# Antibody Fv variants against a NifU C-terminal domain-containing protein

The target was the NIF system FeS cluster assembly NifU C-terminal domain-containing protein from the Parcubacteria group.

Target sequence: MDVEKEIEQVLVSVRPMLALHRGGVDFVSYDAETKTANLRLTGTCQGCPLADLTLKEGIQDILRQKVAAVERVEAVS

Starting Fv, with heavy (HC) and light (LC) chains each numbered sequentially: VH: QVQLQESGPGLVKPSQTLSLTCSFSGFSLSTSGVRIGWIRQPSGKGLEWLAHIEWDDDKYYNPSLKSRLTISKDTSKNQVSLKITSVTAADTAVYFCARIELFGFKLSSWGQGTLVTVSS VL: DIQMTQSTSSLSASVGDRVTITCRASQSVGNNVNWYQQKPGKAVKLLIYWYFVIQSGVPSRFSGSGSGTDYTLTISSLQQEDFATYFCQQGNPSTSTFGQGTKLEIK

Backbone model:
């Protein structure tokens, strides 16, 4: 299974929880050189520094444990 | 660092109103996504969720207790308060406040708790 | 509302044992289950969130697993400092609920 499909499967699993907080997440890109998943936070999560950091860290922890090719997550605008 | 501390009356008589204050440091309640909640634990018993308040002033209450609970915040003082009206012996418990993270509704930092005894 | 049930209220084990504590939800909770450790006189400590993610600073002997309605906390090699009560929690923001707790006693 390619890395982007694996990342999207993880995002699908967390979207219901984000929606309860009126938030969301979109997959933007994967950078194989840095092993970075670039994501966009939406809704209540968008543009809030603490919310961005908390969600990025939580999603990063999940991805690092579920998707071997991912080592970090970055929130992009 | 993130710290929370509960304060309360220690002893309250039946039928009175119990007032609790959570004072915290290391973060601001005005920051989008920040939440503070109240949990209680009667002696030798489990944890019971009471209420939480969000940065945008949305409030959520335990349905079985909702008619007796009021949660509020004072963002300038970094404080969140809980009032419980018409207390009985069943309200005797240790009361905790905790910071609730946006991800997973996890209670990442808890206060040490404050004992409230309801006795005549 | 969603009830979280820890069917074992007390469990005794020896240092070095593998210990499993279970938690059952009355309906599917979408993997949004967290685990906490409570010791007398101490602040409650978050151990596991999102059913399997180990919180920063928590020893790697703690792990979580589960799906649907059934979730477990495992201590792979029990240490003396692991004497505590353990609670599961489902993380629905409007109606979050805890299990009744499982007290782990060290022989």
């Amino acid at each position: 299974m390619d890395v982007e499909k694996e990342i999207e499967q993880v995002l699908v699993s967390v979207r219901p929880m984000l929606a309860l907080h009126r938030g969301g997440v979109d997959f933007v890109s994967y950078d194989a050189e840095t092993k970075t998943a670039n994501l966009r936070l939406t809704g209540t999560c968008q543009g809030c520094p603490l919310a961005d950091l908390t969600l990025k860290e939580g999603i990063q922890d999940i991805l690092r444990q579920k998707v071997a090719a991912v080592e970090r997550v970055e929130a992009v605008s | 660092q993130v710290q929370l501390q509960e304060s309360g009356p220690g002893l309250v008589k039946p039928s009175q109103t119990l007032s609790l204050t959570c004072s915290f440091s290391g973060f601001s309640l005005s920051t989008s996504g920040v939440r503070i909640g109240w949990i209680r634990q009667p002696s030798g018993k489990g944890l019971e969720w009471l209420a939480h308040i969000e940065w945008d002033d949305d409030k959520y209450y335990n349905p079985s207790l909702k008619s007796r609970l009021t949660i509020s915040k004072d963002t300038s003082k970094n404080q969140v308060s809980l009032k419980i009206t018409s207390v009985t012996a069943a309200d005797t418990a240790v009361y905790f406040c905790a910071r609730i993270e946006l991800f997973g509704f996890k209670l990442s930092s808890w206060g040490q708790g404050t004992l409230v005894t309801v006795s005549s | 509302d969603i009830q979280m049930t820890q069917s074992t209220s007390s469990l005794s084990a020896s240092v070095g044992d593998r210990v499993t504590i279970t938690c059952r939800a009355s309906q599917s909770v979408g993997n949004n289950v967290n685990w906490y450790q409570q010791k007398p006189g101490k602040a409650v400590k978050l151990l596991i969130y999102w059913y399997f993610v180990i919180q920063s600073g928590v020893p790697s002997r703690f792990s979580g697993s589960g799906s649907g309605t059934d979730y477990t906390l495992t201590i792979s090699s029990l240490q003396q400092e692991d004497f505590a009560t353990y609670f599961c929690q489902q993380g629905n923001p409007s109606t979050s609920t805890f299990g009744q707790g499982t007290k782990l006693e060290i022989k």

All structures and binding outcomes described here were predicted computationally, and none was measured.

## LC F52→Y

Replacing LC F52 in CDR-L2 with tyrosine was predicted to worsen recognition of the target. The phenylalanine had rested against target I62 and K66, whereas the variant could not be placed with confidence. The added hydroxyl may have suited this partly hydrophobic surface poorly.

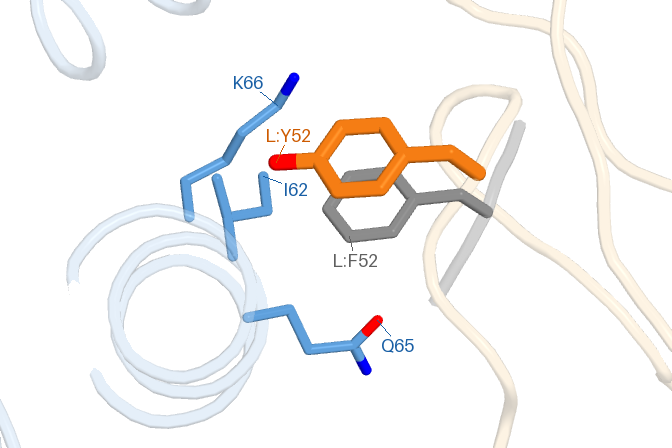
LC F52→Y, with the old side chain in gray, the new one in orange, and target I62, Q65 and K66 in blue. In every panel, a dashed line is a polar contact in that particular model; the text follows the consensus of the predictions, so the two can differ.

## LC V53→T

Benchmarked against the running best, still the starting design, the CDR-L2 variant LC V53→T ranked far lower for predicted binding. Valine had contacted target D61 and I62, and no reliable complex emerged with threonine. Because the two residues are similar in shape, the likely cost was exchanging a methyl for a hydroxyl beside target I62.

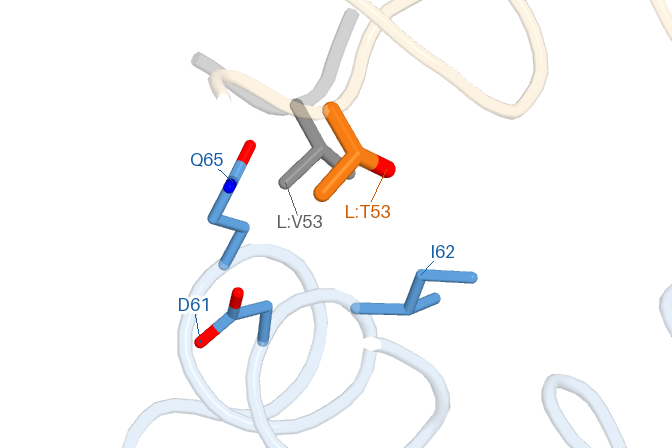
LC V53→T beside target D61, I62 and Q65.

## LC F52→V

According to the structural model, LC F52→V decreased binding. The variant's position on the target was uncertain, but valine may have been too short to reach target I62 and K66 as the ring had. Hydrophobicity alone seemed insufficient here.

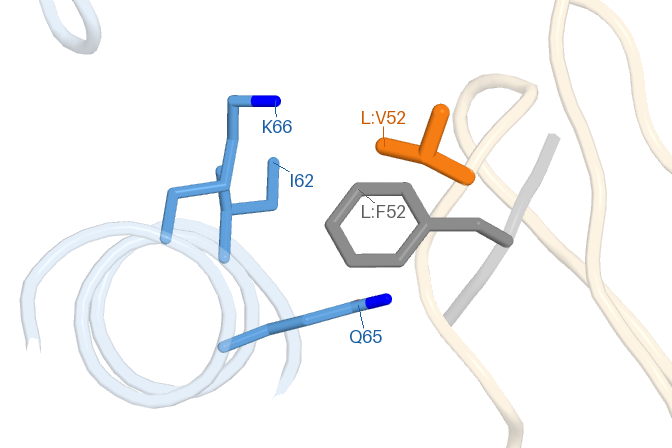
LC F52→V with target I62, Q65 and K66.

## HC T31→N

Once HC T31→N was introduced in CDR-H1, the Fv was predicted to bind about as tightly as before. Threonine had touched target L50, while asparagine found no lasting partner, suggesting that this contact contributed little. The replacement was not kept.

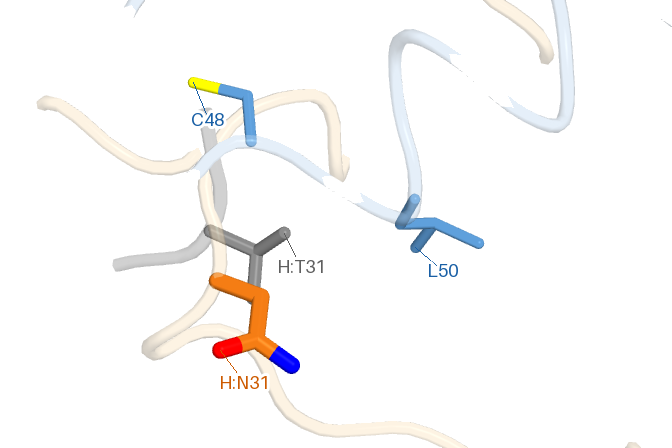
HC T31→N near target C48 and L50.

## LC V53→Y

LC V53→Y was expected to lower affinity sharply. Valine's packing against target D61 and I62 gave way to an unresolved binding mode. Tyrosine is both bulkier and more polar, so this result and that for threonine suggested a preference for a compact, nonpolar residue.

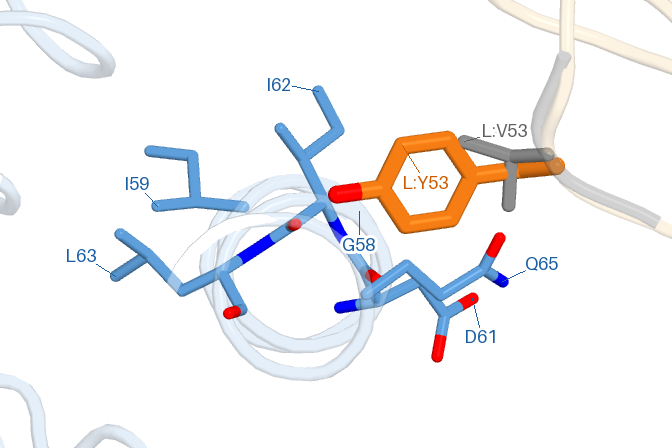
LC V53→Y, overlaid on the earlier design's pose, with target G58, I59, D61, I62, L63 and Q65.

## HC D56→N

Predicted binding after HC D56→N, in CDR-H2, was essentially unchanged. Neither residue engaged the target consistently, so the negative charge appeared dispensable. Elsewhere, LC V53 lost its contact with target I62 without evident cost. The starting design remained the running best.

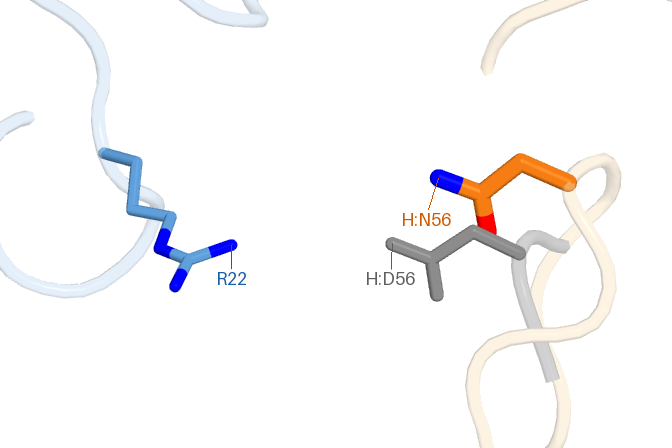
HC D56→N with target R22.

## HC F103→M and LC F52→Y

With HC F103→M in CDR-H3 made alongside LC F52→Y, recognition was predicted to deteriorate. HC F103 had lain against target M17, L55, G58 and I62, a nonpolar patch well suited to a phenyl ring, and LC F52 against target I62 and K66. The variant gave no dependable arrangement. Since LC F52→Y was unfavorable alone, the effect of methionine could not be separated.

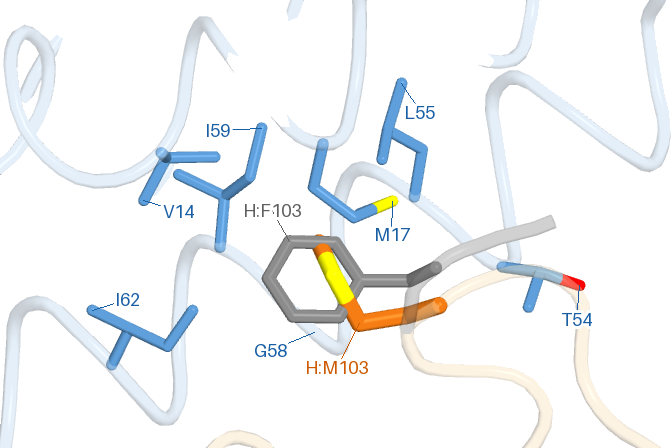
HC F103→M among target V14, M17, T54, L55, G58, I59 and I62.

## HC R35→G

The CDR-H1 variant HC R35→G ranked about level with the running best for predicted binding and was not retained. Arginine had only grazed target H21, and glycine made no persistent contact.

Elsewhere, LC Y49 gained a hydrogen bond to the backbone of target E57, but HC E101 approached the like charge of that glutamate. HC L102 lost contact with target A51 and L55, and HC F103 with target L55. These changes may have offset one another.

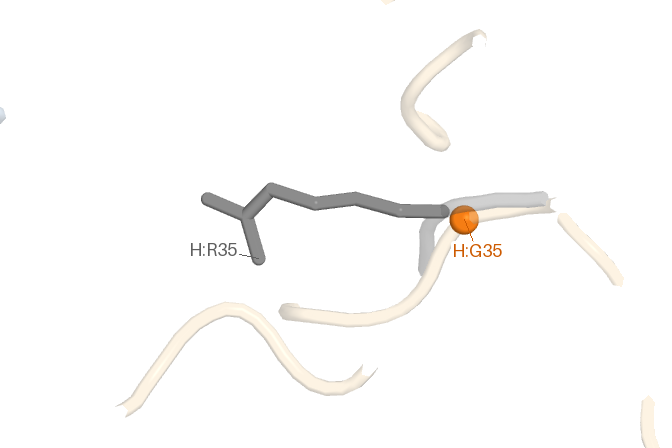
HC R35→G, with the previous binder overlaid on the new pose and no target residue near enough to draw.

## LC W50→A and LC P93→S

In the model, LC W50→A in CDR-L2 combined with LC P93→S in CDR-L3 greatly decreased binding. Tryptophan had covered target V14, M17 and I62, and proline had met target L20 and H21. The variant could not be positioned reliably. Removing nonpolar surface at two sites was a plausible cause, although neither replacement was tested alone.

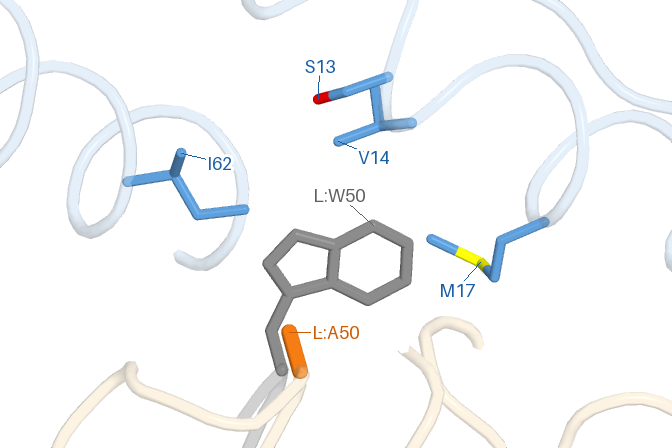
LC W50→A, overlaid on the earlier design's pose, with target S13, V14, M17 and I62.

## HC L102→N

With HC L102→N introduced in CDR-H3, computed binding was neither appreciably tighter nor weaker. Asparagine gave up leucine's packing against target H21 and A51 but preserved the contact with target L55 and the backbone hydrogen bond to target H21. A backbone bond needs no particular side chain, which may explain the tolerance. Leucine was retained.

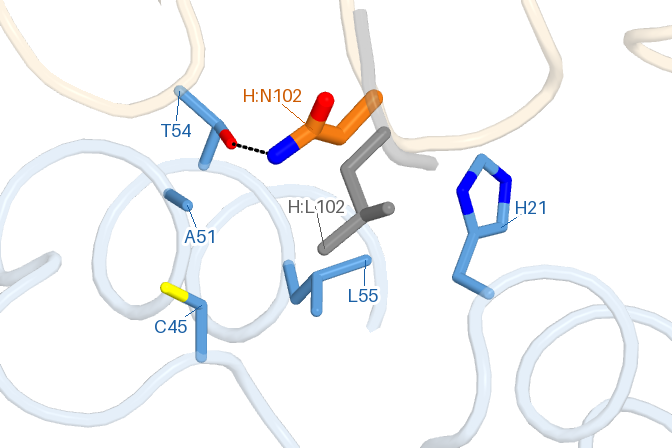
HC L102→N with target H21, C45, A51, T54 and L55.

## HC I36→Y and LC I54→L

HC I36→Y in CDR-H1 and LC I54→L in CDR-L2 were together expected to raise affinity, and this variant became the running best. Neither residue at HC 36 held a contact with the target, and both residues at LC 54 merely brushed target Q65. These contacts did not explain the gain. An effect on loop conformation was possible, but neither replacement could be credited individually.

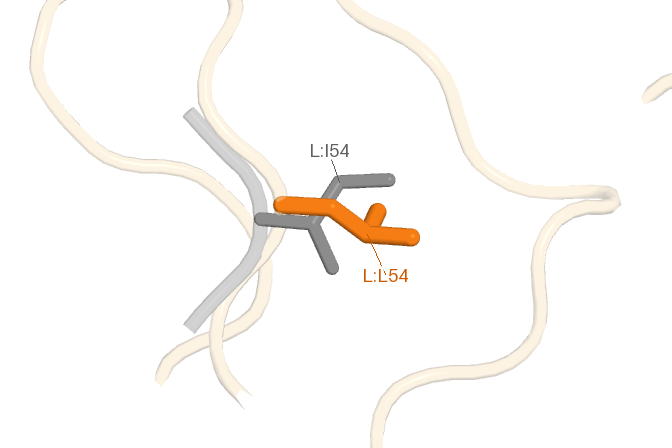
LC I54→L, with no target residue near enough to draw.

## LC F52→G and LC N92→F

Predicted binding after LC F52→G together with the CDR-L3 replacement LC N92→F was reduced. In the running best, LC F52 had leaned on target I62, Q65 and K66, whereas glycine only skimmed the latter two. The new phenylalanine packed against target L20, which asparagine had scarcely reached.

LC W50 and LC V53 gained contacts with target S13 and Q65, respectively, while HC T31 lost target L50. Loss of the ring at LC 52 would fit the earlier variants as an explanation, but it was not isolated here.

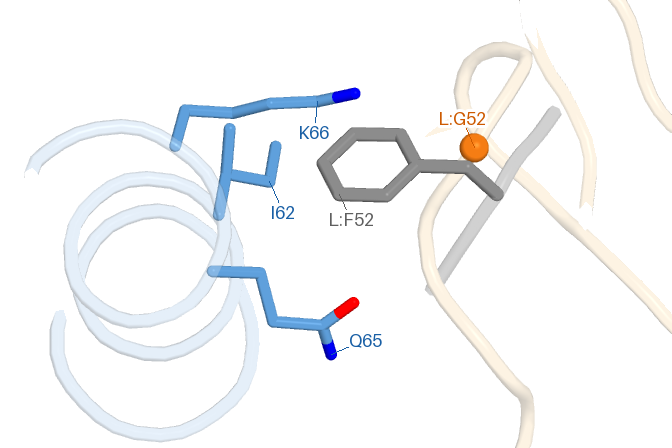
LC F52→G facing target I62, Q65 and K66.

## HC F103→W

On enlarging HC F103 to tryptophan, recognition was predicted to deteriorate. The indole retained the phenylalanine's contacts with target M17, L55, G58, I59 and I62, added target V14, L18 and T54, and formed a hydrogen bond to that threonine's backbone. LC W50 also reached target S13.

However, LC Y51 lost its hydrogen bond to target K66, and LC V53 its contact with target D61. The larger ring may have gained local packing at the expense of the fit of CDR-L2.

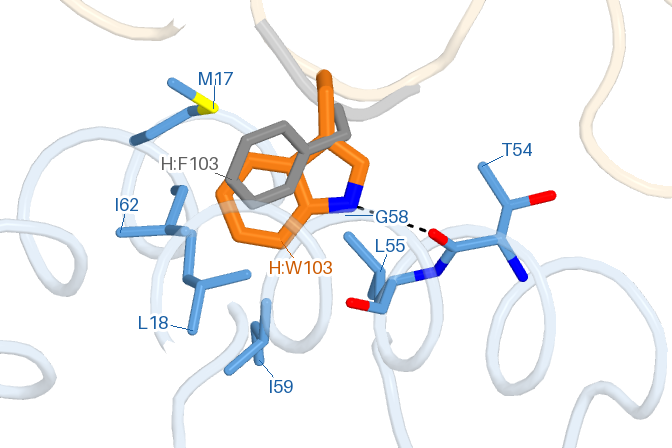
HC F103→W among target M17, L18, T54, L55, G58, I59 and I62.

## HC F105→D

Benchmarked against the running best, the CDR-H3 variant HC F105→D ranked higher for predicted binding and was carried forward. Phenylalanine had made no sustained contact, whereas aspartate formed a hydrogen bond to target H21. A carboxylate is a good acceptor for a histidine NH, so the gain probably came from giving that residue a polar partner.

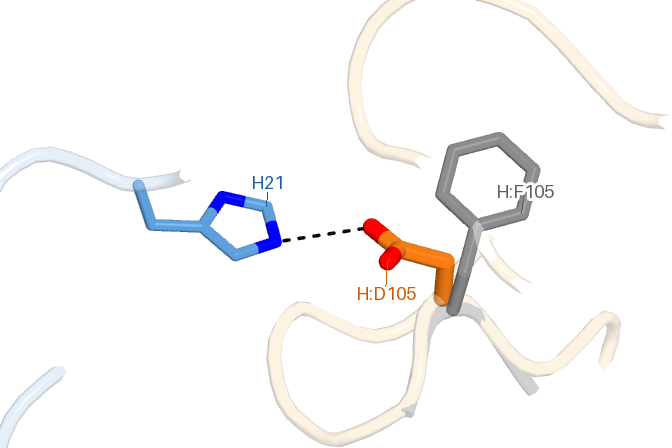
HC F105→D beside target H21.

## LC W50→L

According to the structural model, LC W50→L increased binding, and the replacement was kept. Of the tryptophan's partners, target V14, M17 and I62, leucine retained only M17. Elsewhere, HC F103 gained packing against target L18 and I59, and LC N31 a hydrogen bond to the backbone of target S13.

HC T31 lost target L50, HC L102 lost target A51, and LC Y49 lost its hydrogen bond to target D61. A smaller but still substantial nonpolar side chain may have let the Fv settle more favorably overall.

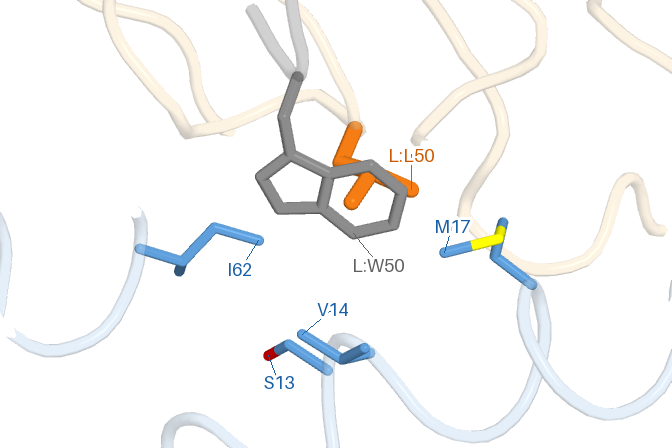
LC W50→L with target S13, V14, M17 and I62.

## The final design and the target's preferences

The best design combined HC I36→Y, HC F105→D, LC W50→L and LC I54→L. It ranked far above the start for predicted binding, and its interface was modelled with confidence.

Final design: VH: QVQLQESGPGLVKPSQTLSLTCSFSGFSLSTSGVRYGWIRQPSGKGLEWLAHIEWDDDKYYNPSLKSRLTISKDTSKNQVSLKITSVTAADTAVYFCARIELFGDKLSSWGQGTLVTVSS VL: DIQMTQSTSSLSASVGDRVTITCRASQSVGNNVNWYQQKPGKAVKLLIYLYFVLQSGVPSRFSGSGSGTDYTLTISSLQQEDFATYFCQQGNPSTSTFGQGTKLEIK

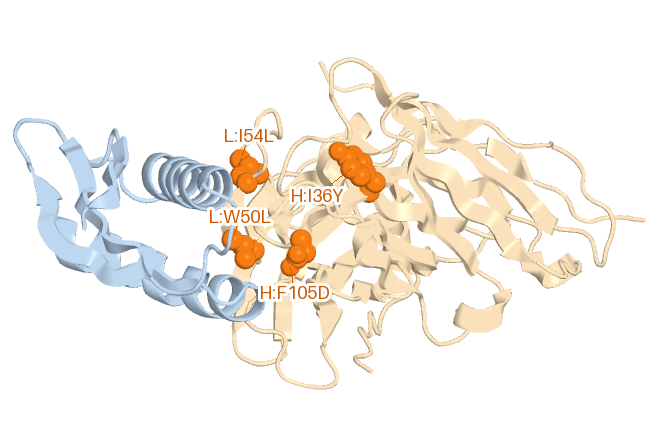
The final complex, with the target in pale blue, the Fv in pale orange and the side chains that differ from the start as orange spheres.

The predictions favored a hydrophobic center on the target's helices. Phenylalanine at HC 103 met target M17, L18, L55, G58, I59 and I62, and leucine at LC 50 met target M17. Beside them, the preferred residues were valine at LC 53, against target I62, and phenylalanine at LC 52, finally against target S13 and K66.

Polar contacts completed the interface. An acceptor, aspartate, was favored at HC 105 for target H21, while LC N31 and LC Y51 hydrogen-bonded to target S13, and the CDR-L2 backbone to target Q65 and K66. HC Y36 and LC L54 were supported only as a pair. HC 31, 35, 56 and 102 each tolerated the one replacement tried.

The predictions disfavored polar or bulky residues at LC 53, shrinking or hydroxylating LC F52, and trimming LC 50 and LC 93 together. At both HC 103 and LC 50, tryptophan touched more of the target, yet a smaller hydrophobic residue gave better predicted binding.